# Changes to a minibinder against a Ktedonobacterales response regulator

The target was a response regulator from a Ktedonobacterales bacterium.

Target sequence: MSNTPTVPLPQSILIIDDDPDLIETLADSLELVGHFRVVRASDGRAGLEAAVAQRPDCVVVDVRMPHLNGMQFVRAMRGDAATAHIPIIMLSALIQDRDVQLGFLSGADAYLRKPVRIHELLAAIQSALRVTQEQRVQALVRLSERED

Starting binder sequence: RKLDFSDQELEALAQTAVSHFTAAAMFREYAEEVGEGSEDYEEYRDFYEEAYDAGRAIIRKAKRVLTPDSLERFRRILESVAEDMNIEVDFDR

Folding the sequences together gives this model.
């Protein structure tokens, strides 16, 4: 049973942020250090289109984006069967914004604070790739089944 | 009737708990920033408590239902995930 590709394609990460310098800095680090293939999107709409078209293994998305913010992005991803299981890491700044507080309860898989440290980002992505949302739900259900 | 969990299942629990603690830390910082006199303080504090309690609930349930071996592995995996995310978690508390 070893006739499948012995060197799998790099896992793909979709980065969605409207700051082009940040996108390139993170993408370079993820490609060089993390050995990922990186897909880039500059806003939430383009990110949703890319997620559906390319089915990345993980998405990194900024909470604050014009027009379609990260919260709206997460809800759209979870509402589409094609993308509902893709892990999502949200990048958040510490600023007062009432809309942001609702985003933290939206069901993203992880949250990282800006400024983004590449080590923390790599760790979050690697953890999310090891455990799918379905596996998280299954583990929680199993944990709840028993009782003494 | 204790449950034996695989490392993958334990990591799933750990990631979920750390995500809740990360959210709790963010809400605590927001509450501190606006201060007790702000109209938003109580709302941020409520979000903090909800998130913190969700993370603690996972740990409490694990302590109650996991075999000793699975629980020890869970503790180590949880500490590793928390360290990678730069979040403090008190397993014993």
């Amino acid at each position: 049973m070893s006739n499948t590709p012995t060197v799998p394609l790099p896992q793909s990460i979709l980065i969605i942020d409207d700051d082009p310098d940040l996108i390139e800095t993170l993408a370079d680090s993820l490609e060089l250090v993390g050995h990922f293939r990186v897909v880039r999107a500059s806003d939430g709409r383009a990110g949703l289109e890319a997620a559906v078209a390319q089915r990345p293994d993980c998405v990194v998305v900024d909470v604050r984006m014009p027009h379609l913010n990260g919260m709206q992005f997460v809800r759209a991803m979870r509402g589409d069967a094609a993308t509902a299981h893709i892990p999502i890491i949200m990048l958040s700044a510490l600023i007062q914004d009432r809309d942001v507080q609702l985003g933290f309860l939206s069901g993203a898989d992880a949250y990282l604070r800006k400024p983004v440290r590449i080590h923390e980002l790599l760790a979050a992505i690697q953890s999310a790739l090891r455990v799918t949302q379905e596996q998280r739900v299954q583990a929680l259900v199993r944990l709840s089944e028993r009782e003494d | 009737r204790k449950l034996d969990f695989s490392d993958q299942e334990l990591e799933a629990l750990a990631q979920t708990a750390v995500s809740h603690f990360t959210a709790a830390a963010m809400f605590r910082e927001y509450a501190e920033e606006v201060g007790e006199g702000s109209e938003d303080y109580e709302e941020y504090r409520d979000f903090y408590e909800e998130a913190y309690d969700a993370g603690r609930a996972i740990i409490r349930k694990a302590k109650r239902v996991l075999t000793p071996d699975s629980l020890e592995r869970f503790r180590r995996i949880l500490e590793s995930v928390a360290e990678d995310m730069n979040i403090e978690v008190d397993f014993d508390r």

All structures and effects on binding described here were predicted by computation, and none was measured.

## F5V and E11Y

The first mutant combined F5V, in the binder's N-terminal loop, with E11Y in helix 1. Neither original residue had assignable contacts, because the starting design could not be placed reliably on the target. The mutant ranked worse, and the starting design remained the baseline. The mutant's placement was also uncertain, so no contacts could explain the result.

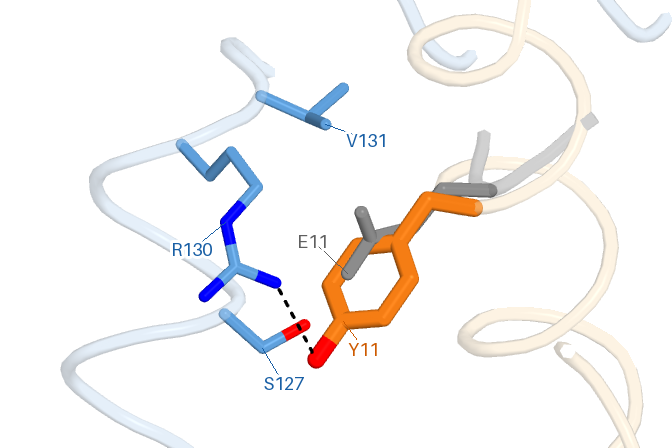
E11Y with target S127, R130 and V131, showing the old side chain in gray, the new one in orange and the target residues in blue. The close-ups each come from a single predicted structure, whose polar contacts are dashed; the text follows the consensus of the predictions, so the two can differ.

## T16W and A23V

T16W and A23V enlarged two side chains in helix 1, neither of which had a defined partner on the target. The calculation disfavored the pair, and it was discarded. Once again, no dependable pose emerged from which to infer a cause.

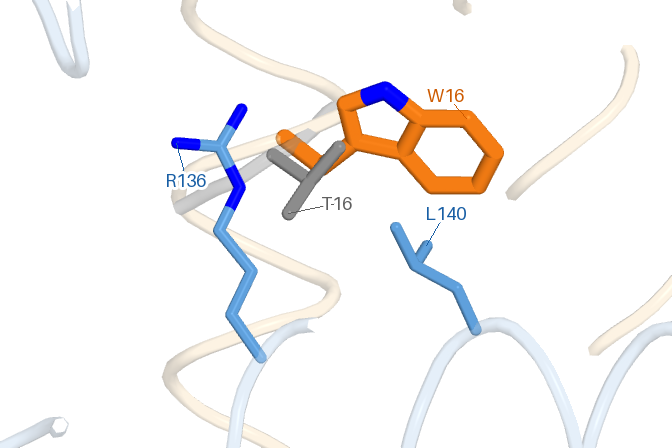
T16W beside target R136 and L140.

## L3A

L3A shortened a leucine in the N-terminal loop whose contacts were likewise unknown. The change was predicted to be beneficial, and this mutant became the baseline. The binder now had a defined pose, with A3 resting against target R146. A methyl group may have fitted there more easily than a branched side chain, although there was no reliable earlier pose for comparison.

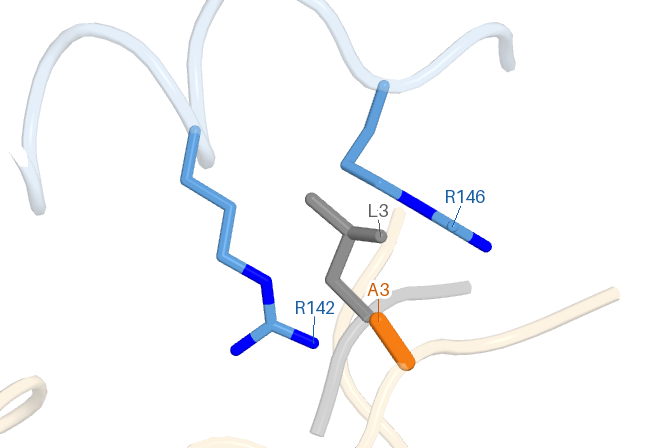
L3A with target R142 and R146.

## A23L and V81K

A23L enlarged a helix 1 residue that lay against target F104, while V81K put a charge at a helix 3 position with no consistent target contact. The modelled interaction became stronger, and both changes were carried forward.

L23 still met target F104, and K81 formed a hydrogen bond to target S127, despite the nearby positive charge of target R130. Elsewhere, binder T16 gained contact with target L140, binder M26 reached target R113, and binder K61 hydrogen-bonded to target S144. Binder Q15 lost its hydrogen bonds to target R136 and the S127 backbone, along with its contact with target V131. The gains presumably outweighed the losses, but neither change could be credited alone.

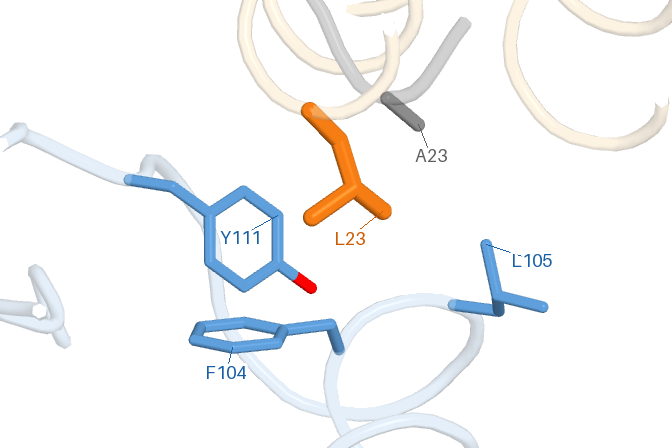
A23L near target F104, L105 and Y111.

## E79L

E79L replaced a helix 3 glutamate that had no persistent contact with the target. It was predicted to be neutral and was not retained. The leucine found no partner either, and binder T16 lost its contact with target L140. Position 79 probably lay too far from the interface for its chemistry to matter much.

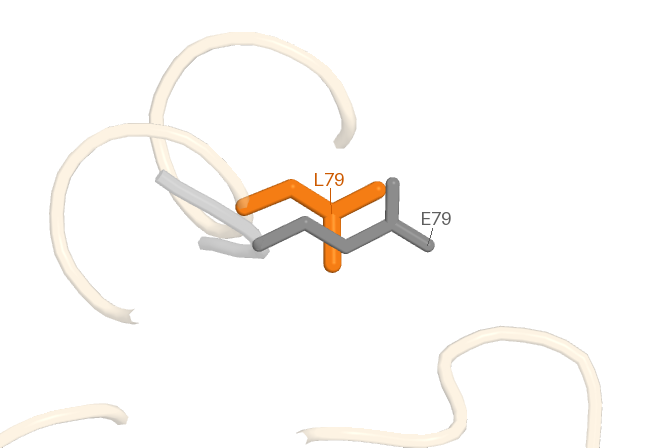
E79L, with no target residue close enough to be drawn.

## R1S and E29D

R1S altered the first residue, whose backbone hydrogen-bonded to target R146. E29D shortened a helix 1 glutamate that lay along target R113 and formed a salt bridge with it. This mutant ranked better and replaced the baseline.

S1 preserved the backbone hydrogen bond, which required no particular side chain, and D29 preserved the salt bridge. Removing a positive charge near target R146 might have helped, as might using a shorter, less flexible acid. The contacts themselves offered no clear explanation.

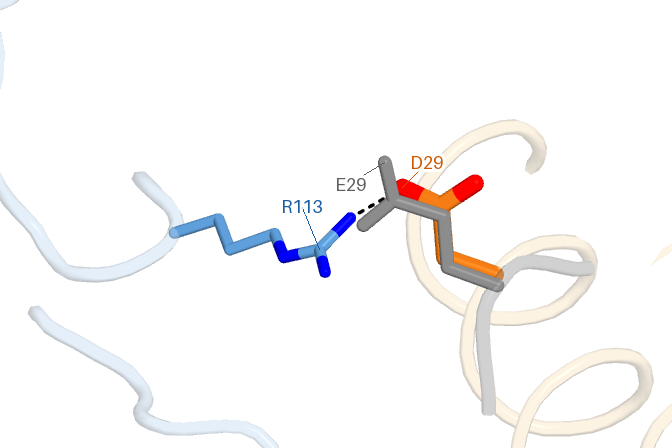
E29D opposite target R113.

## Y44F

Y44F removed the hydroxyl from a helix 2 tyrosine that only grazed target I95, Q96, R98 and Q101. The ranking was essentially unchanged, so tyrosine stayed. F44 made no lasting target contact, suggesting that this position contributed little in that baseline.

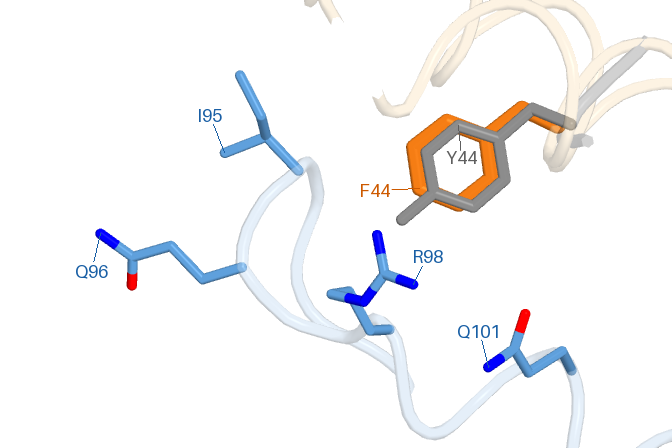
Y44F with target I95, Q96, R98 and Q101.

## Y30V

Y30V placed a small branched residue in helix 1. The original tyrosine leaned on target L94 and hydrogen-bonded to target S92 and the backbone of target A93. The change was predicted to be deleterious and was dropped. V30 still touched target L94, but the hydrogen bonds were gone. This site appeared to reward the reach and polar tip of tyrosine, neither of which valine could supply.

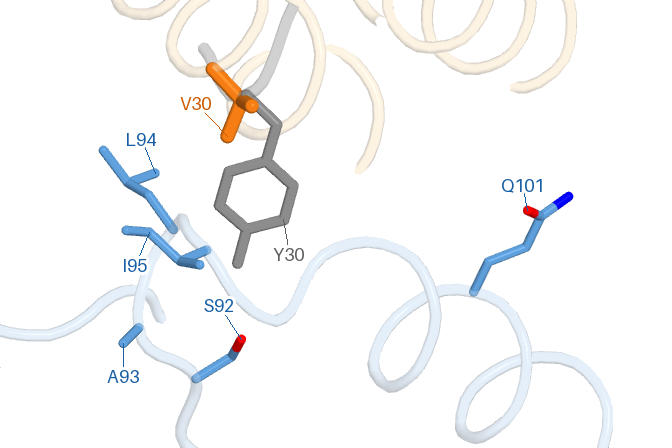
Y30V among target S92, A93, L94, I95 and Q101.

## S19I

S19I put a hydrophobic side chain in helix 1, replacing a serine that hydrogen-bonded to the backbone of target D109. The calculation favored the change, and it joined the baseline.

I19 gave up that bond and nestled against target Y111 and R136. Binder Q15 exchanged packing against target S127 for a hydrogen bond, binder Y44 gained a hydrogen bond to the backbone of target I95, and binder E33 lost contact with target L94. An aromatic ring and the aliphatic stem of an arginine both offer nonpolar surface, and covering it was probably worth more than a hydrogen bond that water could also provide.

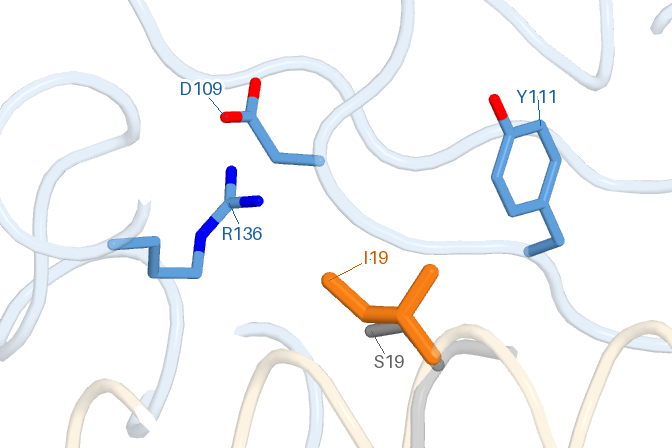
S19I beside target D109, Y111 and R136.

## E9N and N86I

E9N neutralized a helix 1 glutamate that rested against target R142 and formed a salt bridge with it. N86I replaced a loop residue that lightly brushed target R117 and E120. The mutant ranked far worse, and neither change was kept.

N9 made only glancing contact with target A139 and R142, while I86 pressed a nonpolar side chain against the charged target E120. Binder Y30 also lost its packing with target A93 and L94. The missing salt bridge was a plausible cause, but its effect could not be separated from that of N86I.

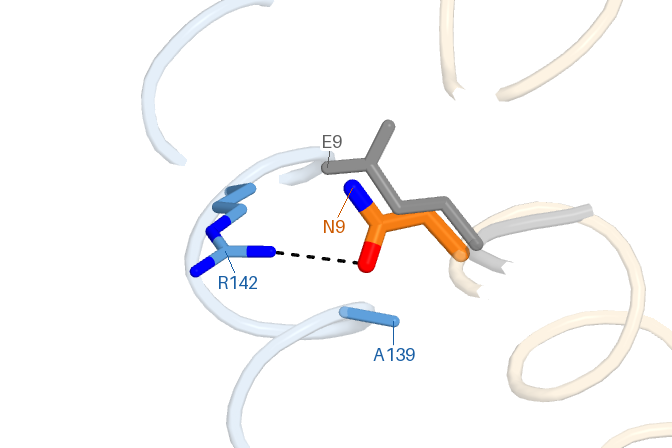
E9N with target A139 and R142.

## K61W

K61W replaced a helix 2 lysine that lay against target L143 and E147 and hydrogen-bonded to target S144. The modelled interaction became much weaker, and lysine was retained. The mutant adopted a different pose, with W61 against target L102 and G103. The rigid indole probably could not fit where a slender, flexible lysine had provided both packing and a polar contact.

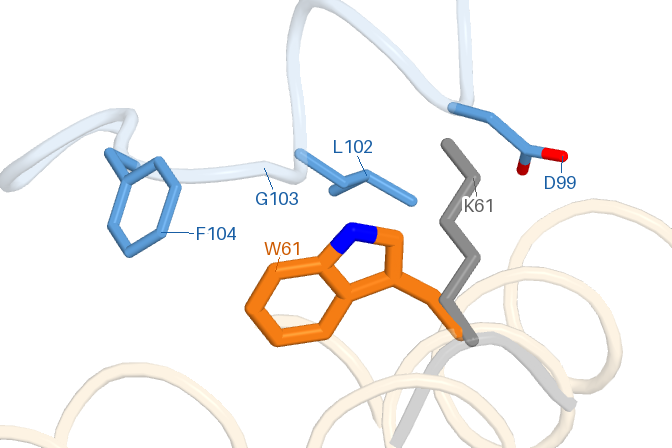
K61W with target D99, L102, G103 and F104, with the old binder laid onto the new pose.

## L13E

L13E introduced an acid into helix 1, where leucine had contacted target A139, L140 and L143. It was predicted to be strongly deleterious and was rejected. The binder could no longer be positioned with confidence. Burying a carboxylate against this nonpolar patch would have stripped away its water without supplying a compensating partner, a likely reason for the result.

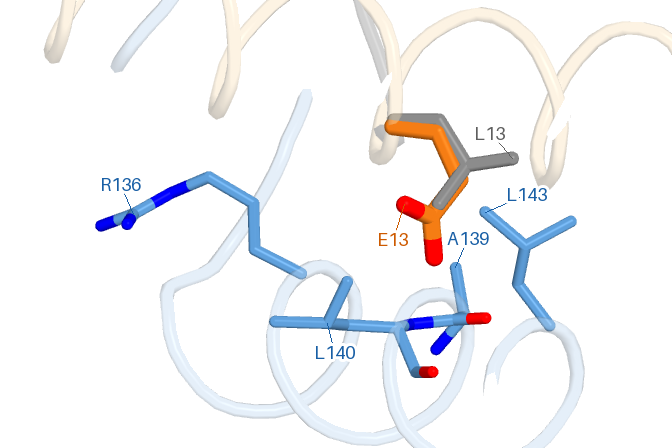
L13E with target R136, A139, L140 and L143, with the mutant laid onto the baseline's pose.

## F5Y

F5Y added a hydroxyl to the loop phenylalanine that sat against target R142 and L143. The calculation disfavored it, leaving the baseline as it was.

Y5 kept those contacts and added a hydrogen bond to the backbone of target L143, while binder L23 regained contact with target F104. However, binder E9 no longer packed against target R142, nor binder L13 against target L140. Accommodating the hydroxyl may have disturbed neighboring contacts that were worth more than the new bond.

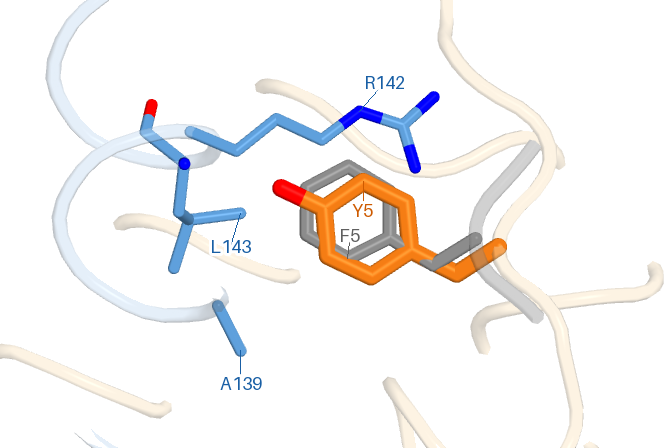
F5Y near target A139, R142 and L143.

## A3E and Y44F

A3E added a charge at the loop position touching target R146. Y44F removed the hydroxyl of a tyrosine that by now contacted target L94 and hydrogen-bonded to the backbone of target I95. Together they were predicted to be neutral and were not adopted.

E3 stayed against target R146 and formed salt bridges with it and target R142. F44 lost the tyrosine's contacts and met target Q101 instead, while binder M26 and E33 gained contact with target R113 and L94, respectively. A gain at position 3 may have offset a loss at position 44, or both effects may have been small. The earlier Y44F mutant could not settle this, because its baseline lacked the tyrosine's hydrogen bond.

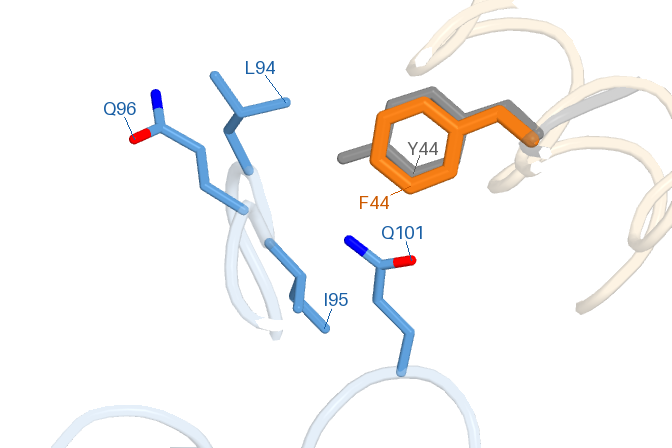
Y44F with target L94, I95, Q96 and Q101.

## L13M and I19G

L13M and I19G both altered helix 1, where L13 contacted target A139, L140 and L143, and I19 contacted target Y111 and R136. This mutant ranked far worse and was set aside.

M13 touched only target L143, and G19 had no stable target contact. New contacts from binder Q15, T16 and L23 to target S127, L140 and F104, respectively, did not compensate. Reduced hydrophobic packing was the likely cause, perhaps compounded by glycine's tendency to destabilize helices, although each change's share remained unknown.

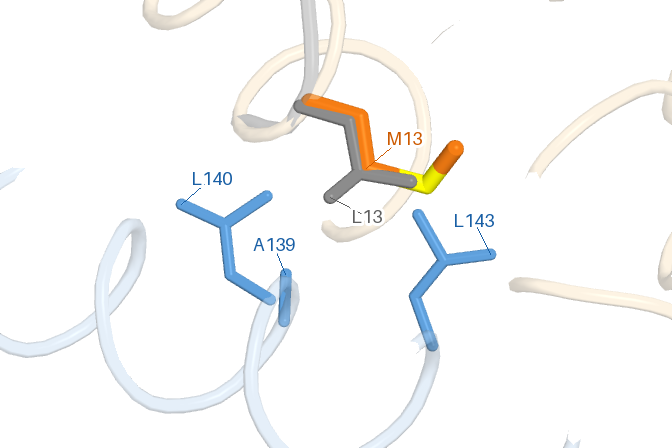
L13M beside target A139, L140 and L143.

## D84W

D84W placed a large aromatic group in helix 3, where aspartate touched target A123. The calculation strongly disfavored the change, and aspartate was kept. W84 met the same alanine without finding further partners, and binder Y44 lost its hydrogen bond to the backbone of target I95. The added bulk may have strained the fit, but the contacts did not fully explain so large an effect.

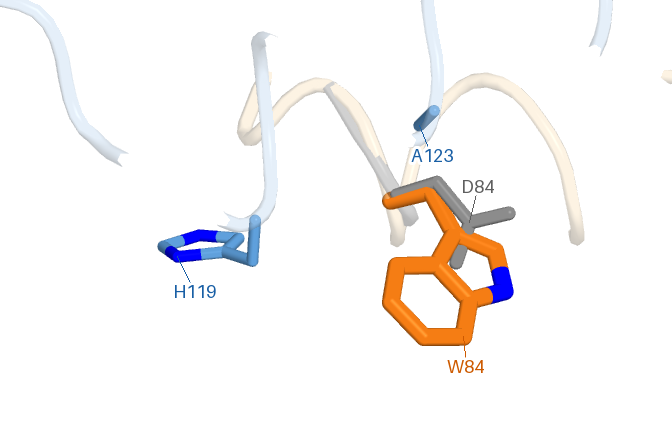
D84W with target H119 and A123.

## The design with R1S, L3A, S19I, A23L, E29D and V81K

The best design overall was the baseline established by S19I. It ranked far better than the starting design, and its interface was predicted with confidence.

Final binder sequence: SKADFSDQELEALAQTAVIHFTLAAMFRDYAEEVGEGSEDYEEYRDFYEEAYDAGRAIIRKAKRVLTPDSLERFRRILESKAEDMNIEVDFDR

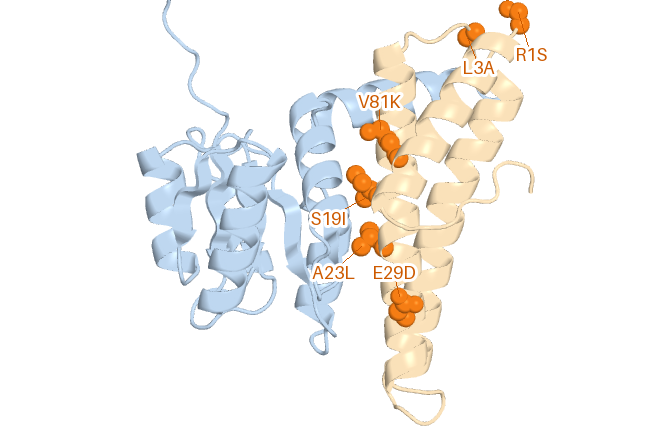
The whole final complex, with the target in pale blue, the binder in pale orange and the side chains that differ from the start as orange spheres.

Against this target, the predictions favored a hydrophobic face along the binder's N-terminal loop and helix 1. Phenylalanine at position 5 met target R142 and L143, leucine at 13 covered target A139, L140 and L143, and isoleucine at 19 fitted against target Y111 and R136. Binder L23 and M26 extended this face over target Y111 and F104, and alanine was preferred to leucine at position 3.

Around this face, the favored design used polar side chains matched to specific partners. Acids at 9 and 29 paired with target R142 and R113, tyrosine at 30 hydrogen-bonded to target S92 and the A93 backbone, and lysines at 61 and 81 reached target S144 and S127. Of these positions, only 30 and 61 were tested by single changes.

The predictions argued against a negative charge at 13, valine at 30, tyrosine at 5 and tryptophan at 61 or 84. Less directly, through paired changes, they also argued against removing the side chain at 19 or the acid at 9.